Side-chain swaps in an antibody Fv directed at a Halopelagius copper chaperone

The target, a copper chaperone from Halopelagius or possibly one domain of it, has this sequence: MAEENARFALRAVKSEDEVEDVEHELSNARGVVAVDIDPESGAADVRYDDDEIGEEQIRGAFQDMGYEVS

The starting antibody Fv has these variable domains: VH: QVQLVESGGGVVQPGRSLRLSCAASGFTFSKYSMHWVRQAPGKGLEWVALIRKSGSLKYYSDSVKGRFTISRDNSKNTLYLQLKSLRPDDTAVYYCVGARYDRSSGRNVHWGQGTLVTVSS VL: DIQMTQSPSSLSASIGDRVTITCRASRHIKNALNWYQHKPGRAPKLLIYEISNLKAGVPSRFSGSGSGTDFTFTISSLQPEDFATYYCQQLDIFTSAFGGGTKVDIK

Co-folded model of the target and the binder:
Amino acid sequence: MAEENARFALRAVKSEDEVEDVEHELSNARGVVAVDIDPESGAADVRYDDDEIGEEQIRGAFQDMGYEVS
Amino acid sequence: QVQLVESGGGVVQPGRSLRLSCAASGFTFSKYSMHWVRQAPGKGLEWVALIRKSGSLKYYSDSVKGRFTISRDNSKNTLYLQLKSLRPDDTAVYYCVGARYDRSSGRNVHWGQGTLVTVSS
Amino acid sequence: DIQMTQSPSSLSASIGDRVTITCRASRHIKNALNWYQHKPGRAPKLLIYEISNLKAGVPSRFSGSGSGTDFTFTISSLQPEDFATYYCQQLDIFTSAFGGGTKVDIK
């Protein structure tokens, strides 16, 4: 297991309920160890196993959920 | 009122192509991840592919990678599956499935009735 | 791909029996485990999501437990309408996989 951390800046954050849904969906994904999204700042911290999933897949998941990601 | 209606199934020869469609109504299609799931005669359910809400992320089972392409058109509430290089073991009923997690109701799923694809010489 | 190994593949049971079905994932899948009931000619019906959460309207005789890679589905007292094939399903935002199914027959 090669645990890595990635930080994302999410824009277009809508509501705390939507953030909770995103945290729930992503934290149950294979290879994702932990997800923490601050709904006020849009800062997202993701710990993941890079043998299972890559940073680009995580970025893509946020983008698919409707966020602008930088 | 929720409805998923598959179409495009039929009998085709090995090596040929087929395009399946799934028309959705009665729910907000763009909020759902969409899947294709198939069931061969006398066999269990087999997941085939998924496409995320925006259509930008797509994932395939190993059995169909490189041969099948999933896509969606949110403006038409329609899911698609392009099946290429068909083999006899692709013979199955193909189901359109929508899935969404919602904090208040949990996991929500909608299934279509299925469309039969028969691949035989 | 994640492999879901479900057992038994079939069983025979009487009304009132306790039925237990197991599912093992080829790798740790966290809470991403659902249970379906499938009857011929009908769409599969989601009974339980995320290991142990009963969908609204599903009778309380159905339950699920487990963690990580090993999961169990139980019918506490089998009823006539419960004769069906049951599937476990791994489902997350990147992938899905079904177990092979367990056919529950009368006897």
């Amino acid at each position: 297991m090669a645990e890595e951390n990635a930080r994302f800046a999410l824009r277009a954050v809508k509501s705390e309920d939507e953030v909770e849904d995103v945290e729930h969906e992503l934290s149950n994904a294979r290879g994702v160890v932990a997800v923490d999204i601050d709904p006020e700042s849009g800062a997202a911290d993701v710990r993941y196993d890079d043998d299972e999933i890559g940073e680009e897949q995580i970025r893509g998941a946020f983008q698919d959920m409707g966020y602008e990601v930088s | 009122q929720v409805q998923l209606v598959e179409s495009g199934g039929g009998v085709v020869q090995p090596g040929r192509s087929l395009r399946l469609s799934c028309a959705a109504s009665g729910f907000t299609f763009s909020k759902y991840s969409m899947h294709w799931v198939r069931q061969a005669p006398g066999k269990g359910l087999e997941w085939v592919a998924l496409i995320r809400k925006s259509g930008s992320l797509k994932y395939y089972s190993d059995s169909v990678k490189g041969r099948f392409t999933i896509s969606r058109d949110n403006s038409k509430n329609t899911l698609y599956l392009q099946l290429k290089s068909l083999r006899p073991d692709d013979t199955a009923v193909y189901y359109c499935v929508g899935a969404r997690y919602d904090r208040s109701s949990g996991r929500n799923v909608h299934w279509g009735q299925g469309t039969l694809v028969t691949v035989s010489s | 791909d994640i492999q879901m190994t479900q057992s038994p593949s079939s069983l025979s049971a009487s009304i009132g029996d306790r039925v237990t079905i197991t599912c093992r994932a080829s790798r740790h899948i966290k809470n991403a485990l659902n249970w379906y009931q499938h009857k011929p000619g009908r769409a599969p019906k989601l009974l339980i999501y995320e290991i142990s959460n009963l969908k609204a309207g599903v009778p309380s005789r159905f339950s699920g437990s487990g963690s990580g890679t090993d999961f169990t589905f139980t019918i506490s007292s089998l009823q006539p309408e419960d004769f069906a094939t049951y599937y476990c399903q791994q489902l997350d935002i990147f992938t899905s996989a079904f177990g092979g199914g367990t056919k529950v027959d009368i006897k």

The site spans a helical stretch from Asp17 to Asn28, the loop and strand from Ala29 to Val33, loop residues Glu52 and Ile53, and a helical stretch from Gln57 to Met65. It mixes acidic side chains with nonpolar ones such as Leu26, Ala61 and Met65. Antibody residues carry H: for the heavy chain or L: for the light chain, target residues have no prefix, and numbering is sequential along each chain. All structures and binding outcomes here come from computation, not experiment. Each design is compared with the parent sequence, meaning the best one up to that point.

Design 1 combines H:R103F with L:K30R. In CDR-H3, H:Arg103 forms salt bridges with Asp17 and Glu20 and a backbone hydrogen bond to Asp21. In CDR-L1, L:Lys30 hydrogen-bonds to the backbone of Ser27 and Val32 and rests against Asn28. If the binder takes on these swaps, its predicted engagement with the target is impaired. No reliable bound arrangement emerges. Phenylalanine cannot pair with carboxylates, and arginine may fit poorly where lysine's compact amine sat, but the effects cannot be separated.

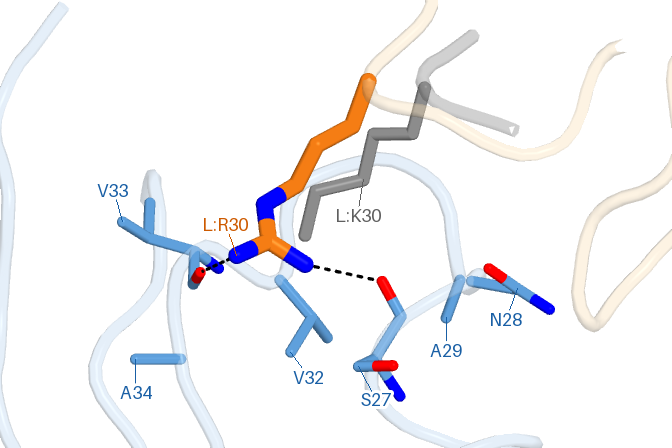
L:K30R beside Ser27, Asn28 and Val32, with the old side chain gray, the new one orange and target residues blue. Only one of the repeated predictions is pictured each time, with dashes for its possible hydrogen bonds; some don't hold up in repeat predictions, and the text doesn't count them.

Design 2 makes L:K30S alone, replacing the lysine that reaches the Ser27 and Val32 backbone. The bottom line is poorer predicted binding, and the antibody's placement is uncertain. Serine is probably too short to reach those carbonyls. Together with the arginine variant, this suggests that both the length and the tip of lysine matter.

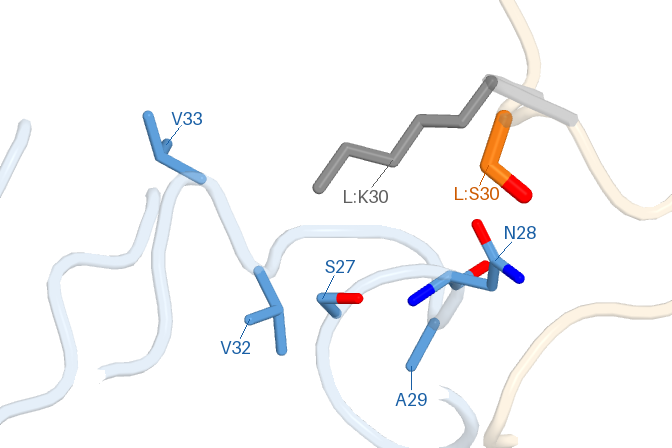
L:K30S laid onto the parent's pose, near Ser27, Asn28 and Val32.

Design 3 pairs H:Y101F with L:I29V. H:Tyr101 in CDR-H3 lies against His24 and Glu25, while L:Ile29 in CDR-L1 only grazes Asn28. Introducing the pair brings a decline in computed binding, with no dependable complex. The swaps remove just a hydroxyl and a methyl group, and the known contacts do not explain the loss.

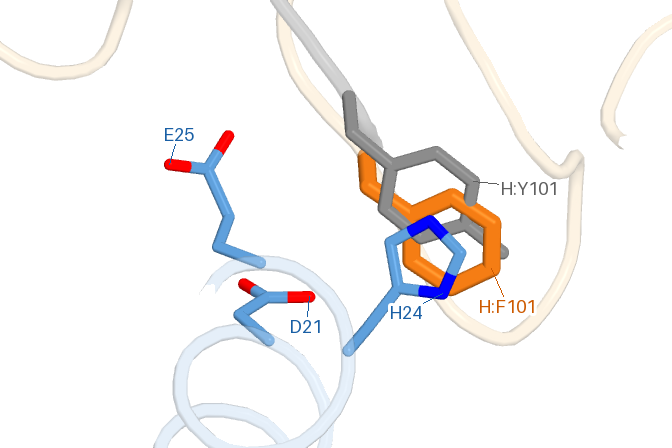
H:Y101F with Asp21, His24 and Glu25.

Design 4 carries H:S105L, L:D92E and L:I93L. H:Ser105 in CDR-H3 has no stable target contact. In CDR-L3, L:Asp92 touches Ala29 and hydrogen-bonds to the Arg30 backbone, and L:Ile93 sits against Glu25, Leu26 and Ala29. Predicted binding deteriorates relative to the parent sequence, and the binding mode is unresolved. A longer acid could misalign the bond to Arg30, although this design alone cannot single out a cause.

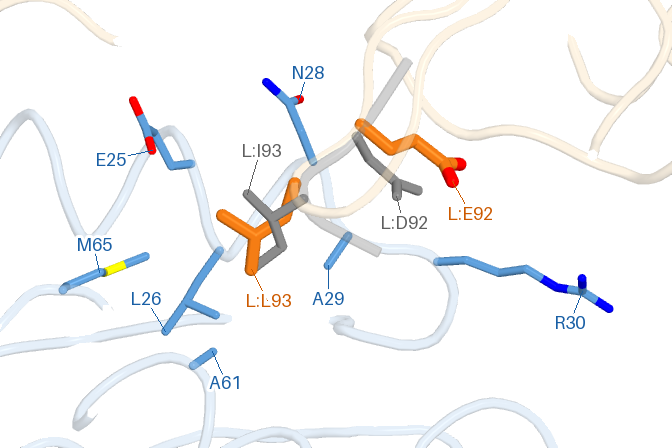
L:I93L and L:D92E near Glu25, Leu26, Ala29 and Arg30.

Design 5 combines H:R107P and L:I93P. These replace a CDR-H3 arginine that forms a salt bridge with Glu25 and the isoleucine next to Leu26 and Ala29. With both prolines, engagement is expected to be impaired. The model finds no convincing placement. Proline restricts the backbone and lacks an amide hydrogen, so either loop may be distorted.

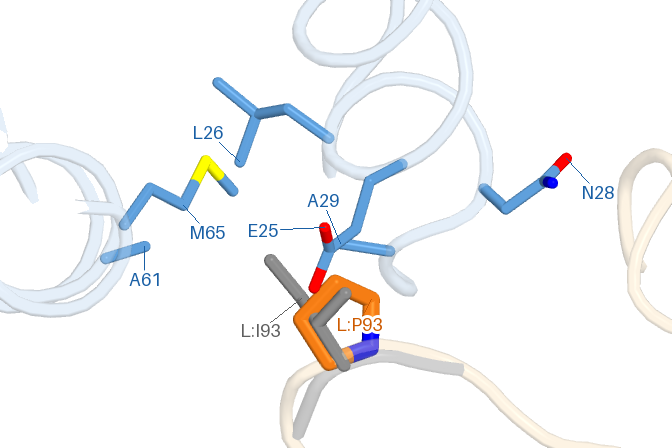
L:I93P facing Glu25, Leu26 and Ala29.

Design 6 applies H:Y101N and L:I93F, changing the ring over His24 and Glu25 and the aliphatic side chain beside Leu26. The net result is poorer computed binding, again without a trustworthy structure. Asparagine offers much less surface than tyrosine, and a rigid phenyl ring may crowd the space at L:93.

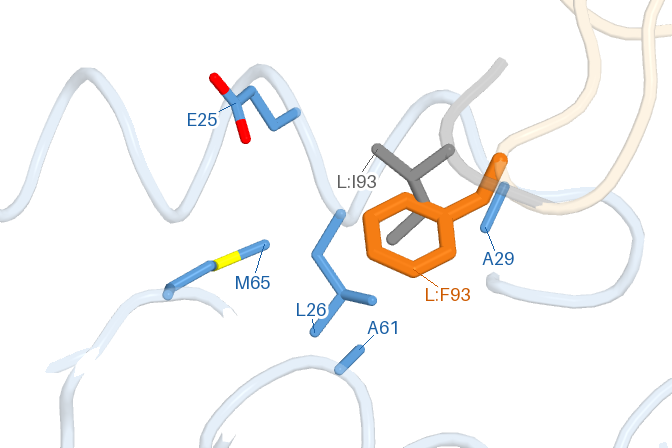
L:I93F with Glu25, Leu26, Ala29 and Met65.

Design 7 tests L:I93L by itself, at the position touching Glu25, Leu26 and Ala29. This swap yields an improvement in predicted binding and is carried forward. L:Leu93 keeps Glu25 and Leu26 and reaches Met65 in place of Ala29, while H:Leu57 loses contact with Ala61. Moving the branch point outward probably suits this nonpolar patch while preserving side-chain volume. The decline in design 4 therefore likely involves its other swaps.

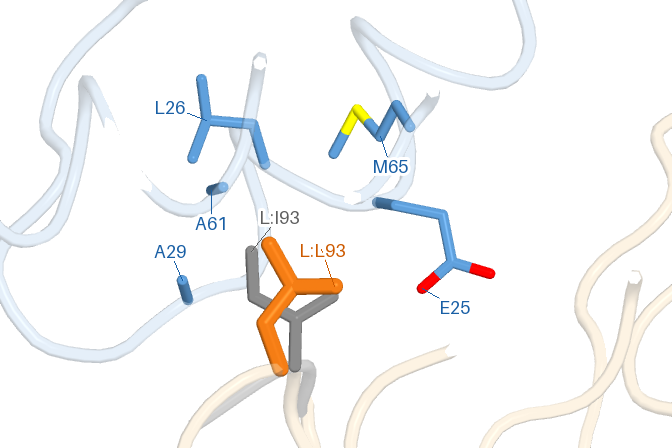
L:I93L among Glu25, Leu26, Ala29 and Met65.

Design 8 adds H:K53Y, H:D102H and H:R107Y. H:Lys53 in CDR-H2 touches Asp64 and makes a backbone hydrogen bond to it. H:Asp102 in CDR-H3 sits near the like-charged Asp21, and H:Arg107 pairs with Glu25. Predicted binding improves greatly over the parent sequence, and all three swaps are retained. H:Tyr53 keeps the backbone bond, lies against Asp64 and Met65, and hydrogen-bonds to Glu25. H:His102 only brushes Asp21, and H:Tyr107 has no lasting contact. Elsewhere, H:Arg52 gains a salt bridge to Glu25, H:Leu57 touches Asp64, and H:Tyr101 reaches Asp21. A tyrosine spanning both helices and relief of charge repulsion are plausible contributors, though neither is isolated.

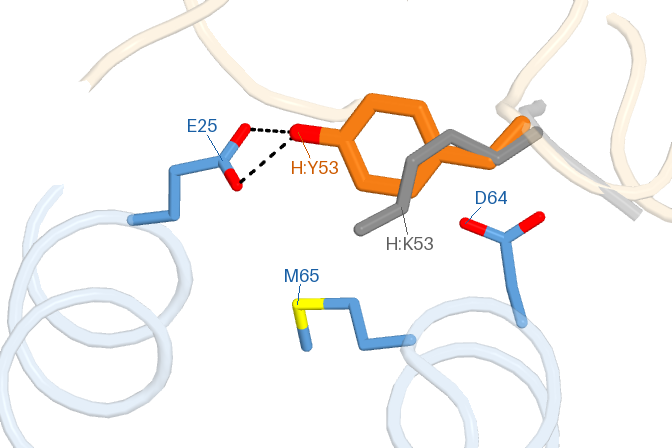
H:K53Y with Glu25, Asp64 and Met65.

Design 9 makes the single swap L:E50L in CDR-L2, where L:Glu50 rests on His24 and hydrogen-bonds to His24 and Asn28. If the binder takes on leucine here, its modelled engagement is severely impaired. L:Leu50 merely skims Asn28. H:Tyr101 loses its packing with Asp21, and H:Arg103 its packing with Asp17 and Asp21, although L:Leu93 picks up contact with Met65. Leucine cannot accept hydrogen bonds, and losing this polar anchor appears to loosen the neighboring CDR-H3.

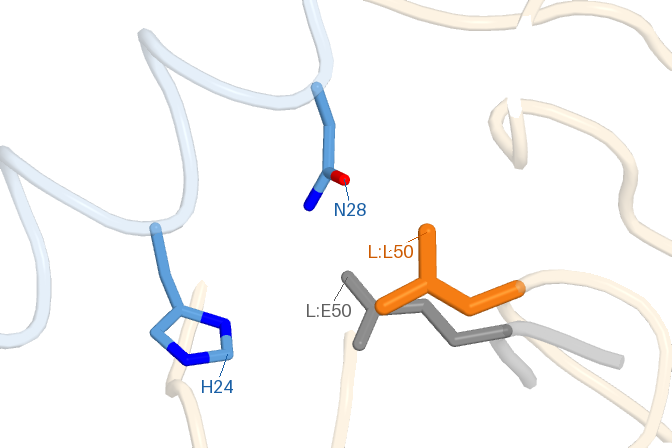
L:E50L beside His24 and Asn28.

Design 10 pairs H:R52L with H:Y101W. H:Arg52 in CDR-H2 touches Asp64 and forms salt bridges with it and Glu25, while H:Tyr101 covers Asp21, His24 and Glu25. The bottom line is improved predicted binding, so both swaps join the parent sequence. H:Leu52 still touches Asp64, and H:Trp101 covers the same residues as tyrosine. H:Gly55 and H:Ser56 gain backbone hydrogen bonds to Asp64, and H:Ser54 gains packing against it. H:Tyr53 and H:Leu57 give up packing with Asp64, as does L:Leu93 with Ala29. The loop may close more snugly around Asp64, or the broader indole may cover the helix better. In either case, the arginine's salt bridges prove dispensable in this combination.

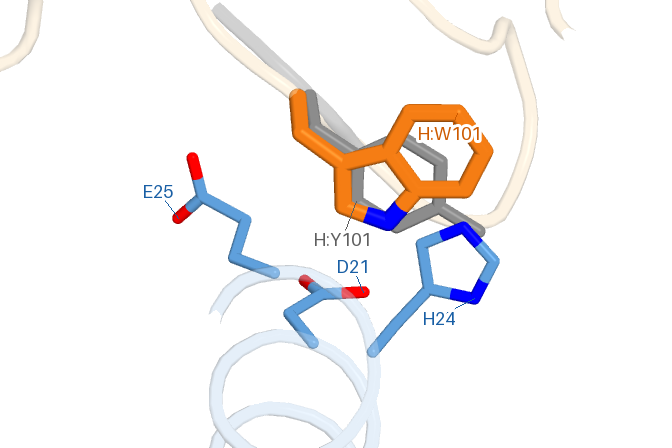
H:Y101W against Asp21, His24 and Glu25.

Design 11 alters CDR-H2 with H:L52F, H:S54T and H:G55L. All three original residues meet Asp64: the leucine through packing, the serine through packing and both side-chain and backbone hydrogen bonds, and the glycine through its backbone. Introducing the set gives a steep decline in computed binding. H:Phe52 and H:Thr54 still touch Asp64, and the threonine keeps a side-chain bond. However, the backbone bonds from H:54 and H:55 disappear, along with the bond from H:Tyr53 to Glu25. Added bulk, or the loss of glycine's flexibility, probably deforms the turn that holds the carboxylate.

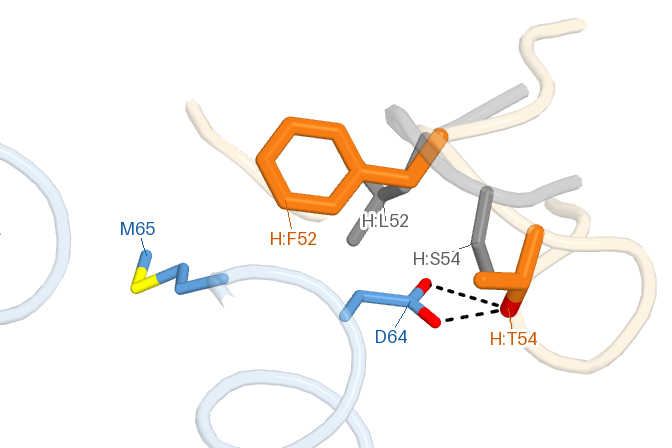
H:S54T and H:L52F near Asp64 and Met65.

Design 12 combines H:L57V, H:W101H and L:E50N. H:Leu57 in CDR-H2 lies on Gly60 and Ala61, H:Trp101 spans Asp21, His24 and Glu25, and L:Glu50 bonds to His24 and Asn28. Predicted binding deteriorates against the parent sequence. H:Val57 trades Ala61 for Asp64, and H:His101 contacts only His24, now with a hydrogen bond. L:Asn50 scarcely reaches His24, while L:Asp92 gains contact with Arg30. Each replacement is smaller, so reduced reach is a likely explanation. As in design 9, the hydrogen bonds from L:50 are lost, here despite a polar replacement.

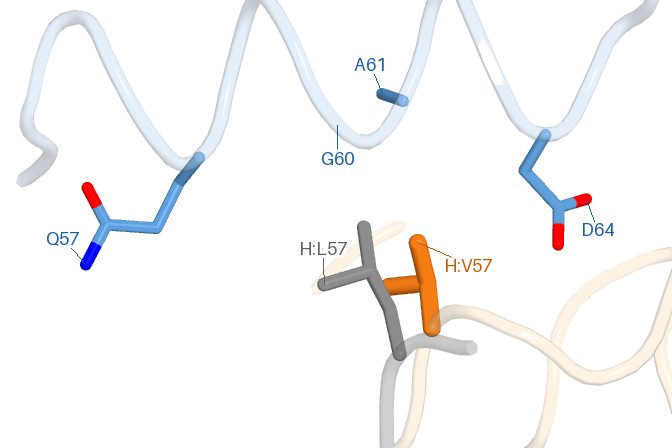
H:L57V with Gly60, Ala61 and Asp64.

Design 13 carries H:Y59H, H:W101K and L:D92W. H:Tyr59 in CDR-H2 touches and hydrogen-bonds to Gln57, H:Trp101 covers the helix around His24, and L:Asp92 meets Ala29 and the Arg30 backbone. With these swaps, engagement is expected to be greatly impaired. No credible complex is obtained. Histidine may fall short of Gln57, lysine lacks a flat packing face despite its favorable charge, and tryptophan may crowd the target loop. Their separate contributions are unknown.

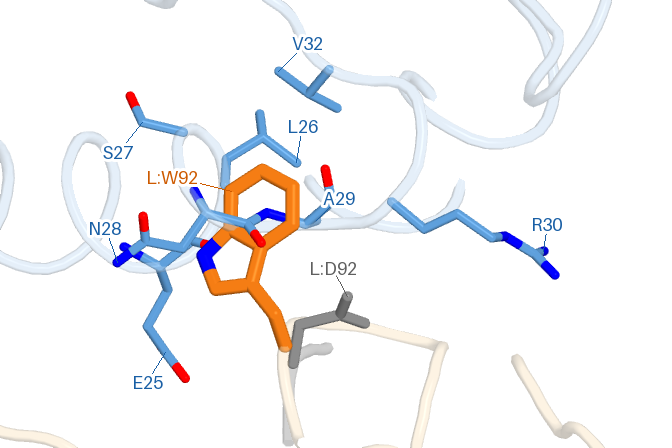
L:D92W laid onto the parent's pose, near Asn28, Ala29 and Arg30.

Design 14 pairs H:Y53R with L:F94W. H:Tyr53 bonds to Glu25 and, through the backbone, to Asp64, and it rests on Met65. L:Phe94 in CDR-L3 nestles among Leu26, Ala29, Ile53 and Ala61. The overall result is poorer predicted binding. H:Arg53 forms a salt bridge with Glu25 and keeps the backbone bond but leaves Met65. L:Trp94 retains the old partners, adds Arg30 and Gln57, and bonds to the Arg30 backbone. L:Leu93 regains Ala29, while H:Ser56 loses its backbone bond to Asp64. The added contacts apparently fail to offset the weakened CDR-H2 grip.

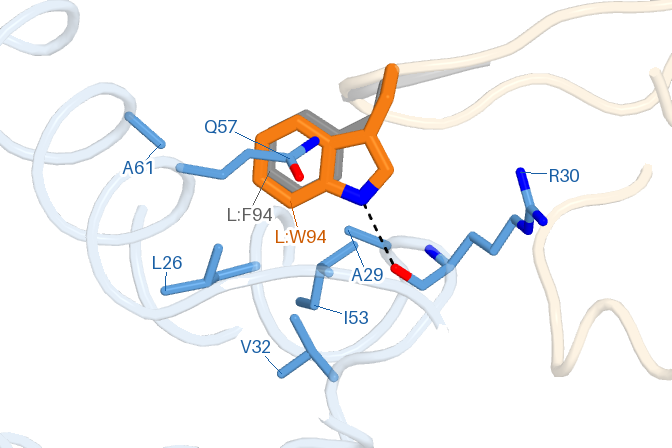
L:F94W among Leu26, Ala29, Arg30, Ile53, Gln57 and Ala61.

Design 15 applies H:Y53H, H:S56R and L:N31D. H:Tyr53 links Glu25, Asp64 and Met65, H:Ser56 bonds to Asp64 through both backbone and side chain, and L:Asn31 in CDR-L1 lightly touches Asn28. Introducing them produces a decline in modelled binding. H:His53 bonds to Asp64 but loses Glu25 and Met65, H:Arg56 turns to Gln63, and L:Asp31 remains marginal. H:Arg103 gains a salt bridge to Glu20, and L:Lys30 gains contacts with Asn28 and the Ala29 backbone. Losing the link between helices and the serine's hold on Asp64 probably outweighs those gains.

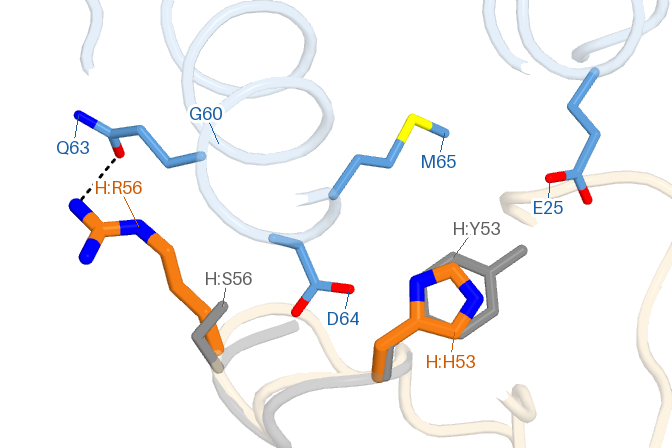
H:Y53H and H:S56R with Glu25, Gln63, Asp64 and Met65.

Design 16 combines H:S56T, L:N31F and L:F94Q. The serine bonds to Asp64, the asparagine grazes Asn28, and the phenylalanine occupies the patch formed by Leu26, Ala29, Ile53 and Ala61. Predicted binding deteriorates relative to the parent sequence. H:Thr56 preserves the Asp64 bonds, and L:Phe31 lies against His24, Ser27 and Asn28. L:Gln94 touches Ala29 and Arg30 and bonds to the Arg30 backbone, but abandons Leu26, Ile53 and Ala61. H:Arg103 shifts toward Glu20 and L:Asp92 reaches Asn28, while H:Leu52 loses Asp64 and H:Leu57 loses Gly60. Uncovering the nonpolar patch is a plausible cost, though it is not tested alone.

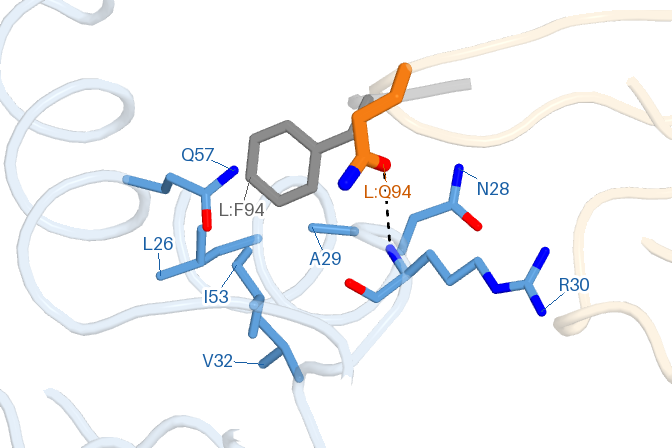
L:F94Q near Leu26, Ala29, Arg30 and Ile53.

Design 10 is the best overall, with a confidently modelled interface and much better predicted binding than the starting Fv. It carries H:R52L, H:K53Y, H:Y101W, H:D102H, H:R107Y and L:I93L.

Its sequence is: VH: QVQLVESGGGVVQPGRSLRLSCAASGFTFSKYSMHWVRQAPGKGLEWVALILYSGSLKYYSDSVKGRFTISRDNSKNTLYLQLKSLRPDDTAVYYCVGARWHRSSGYNVHWGQGTLVTVSS VL: DIQMTQSPSSLSASIGDRVTITCRASRHIKNALNWYQHKPGRAPKLLIYEISNLKAGVPSRFSGSGSGTDFTFTISSLQPEDFATYYCQQLDLFTSAFGGGTKVDIK

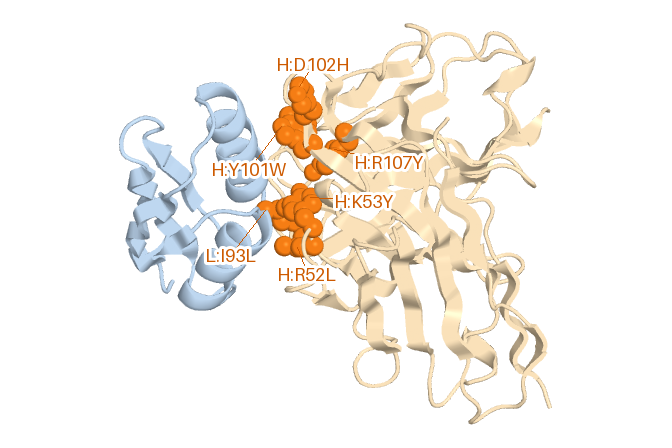
The whole final complex, with the target pale blue, the binder pale orange and side chains that differ from the start as orange spheres.

Against this target, the predictions favor a compact CDR-H2 turn around Asp64, with leucine at H:52 and the small H:Ser54, H:Gly55 and H:Ser56 supplying hydrogen bonds. Tyrosine at H:53 links Glu25 to Met65, and H:Leu57 and H:Tyr59 extend along the same helix as Asp64. On the other helix, the favored arrangement has a broad ring at H:101, no negative charge at H:102, and arginine at H:103 facing Asp17 and Asp21. The light chain contributes lysine at L:30 and aspartate at L:92 for the target backbone, glutamate at L:50 for His24 and Asn28, and leucine and phenylalanine at L:93 and L:94 for the nonpolar surface around Leu26.

The clearest changes to avoid, because each is tested alone, are serine at L:30 and leucine at L:50. Combined swaps also argue against bulk in the CDR-H2 turn, prolines in the contacting loops, smaller residues at H:101 and a polar residue at L:94. Although the site is acidic, the predictions favor fit and well-placed hydrogen bonds over simply adding positive charge.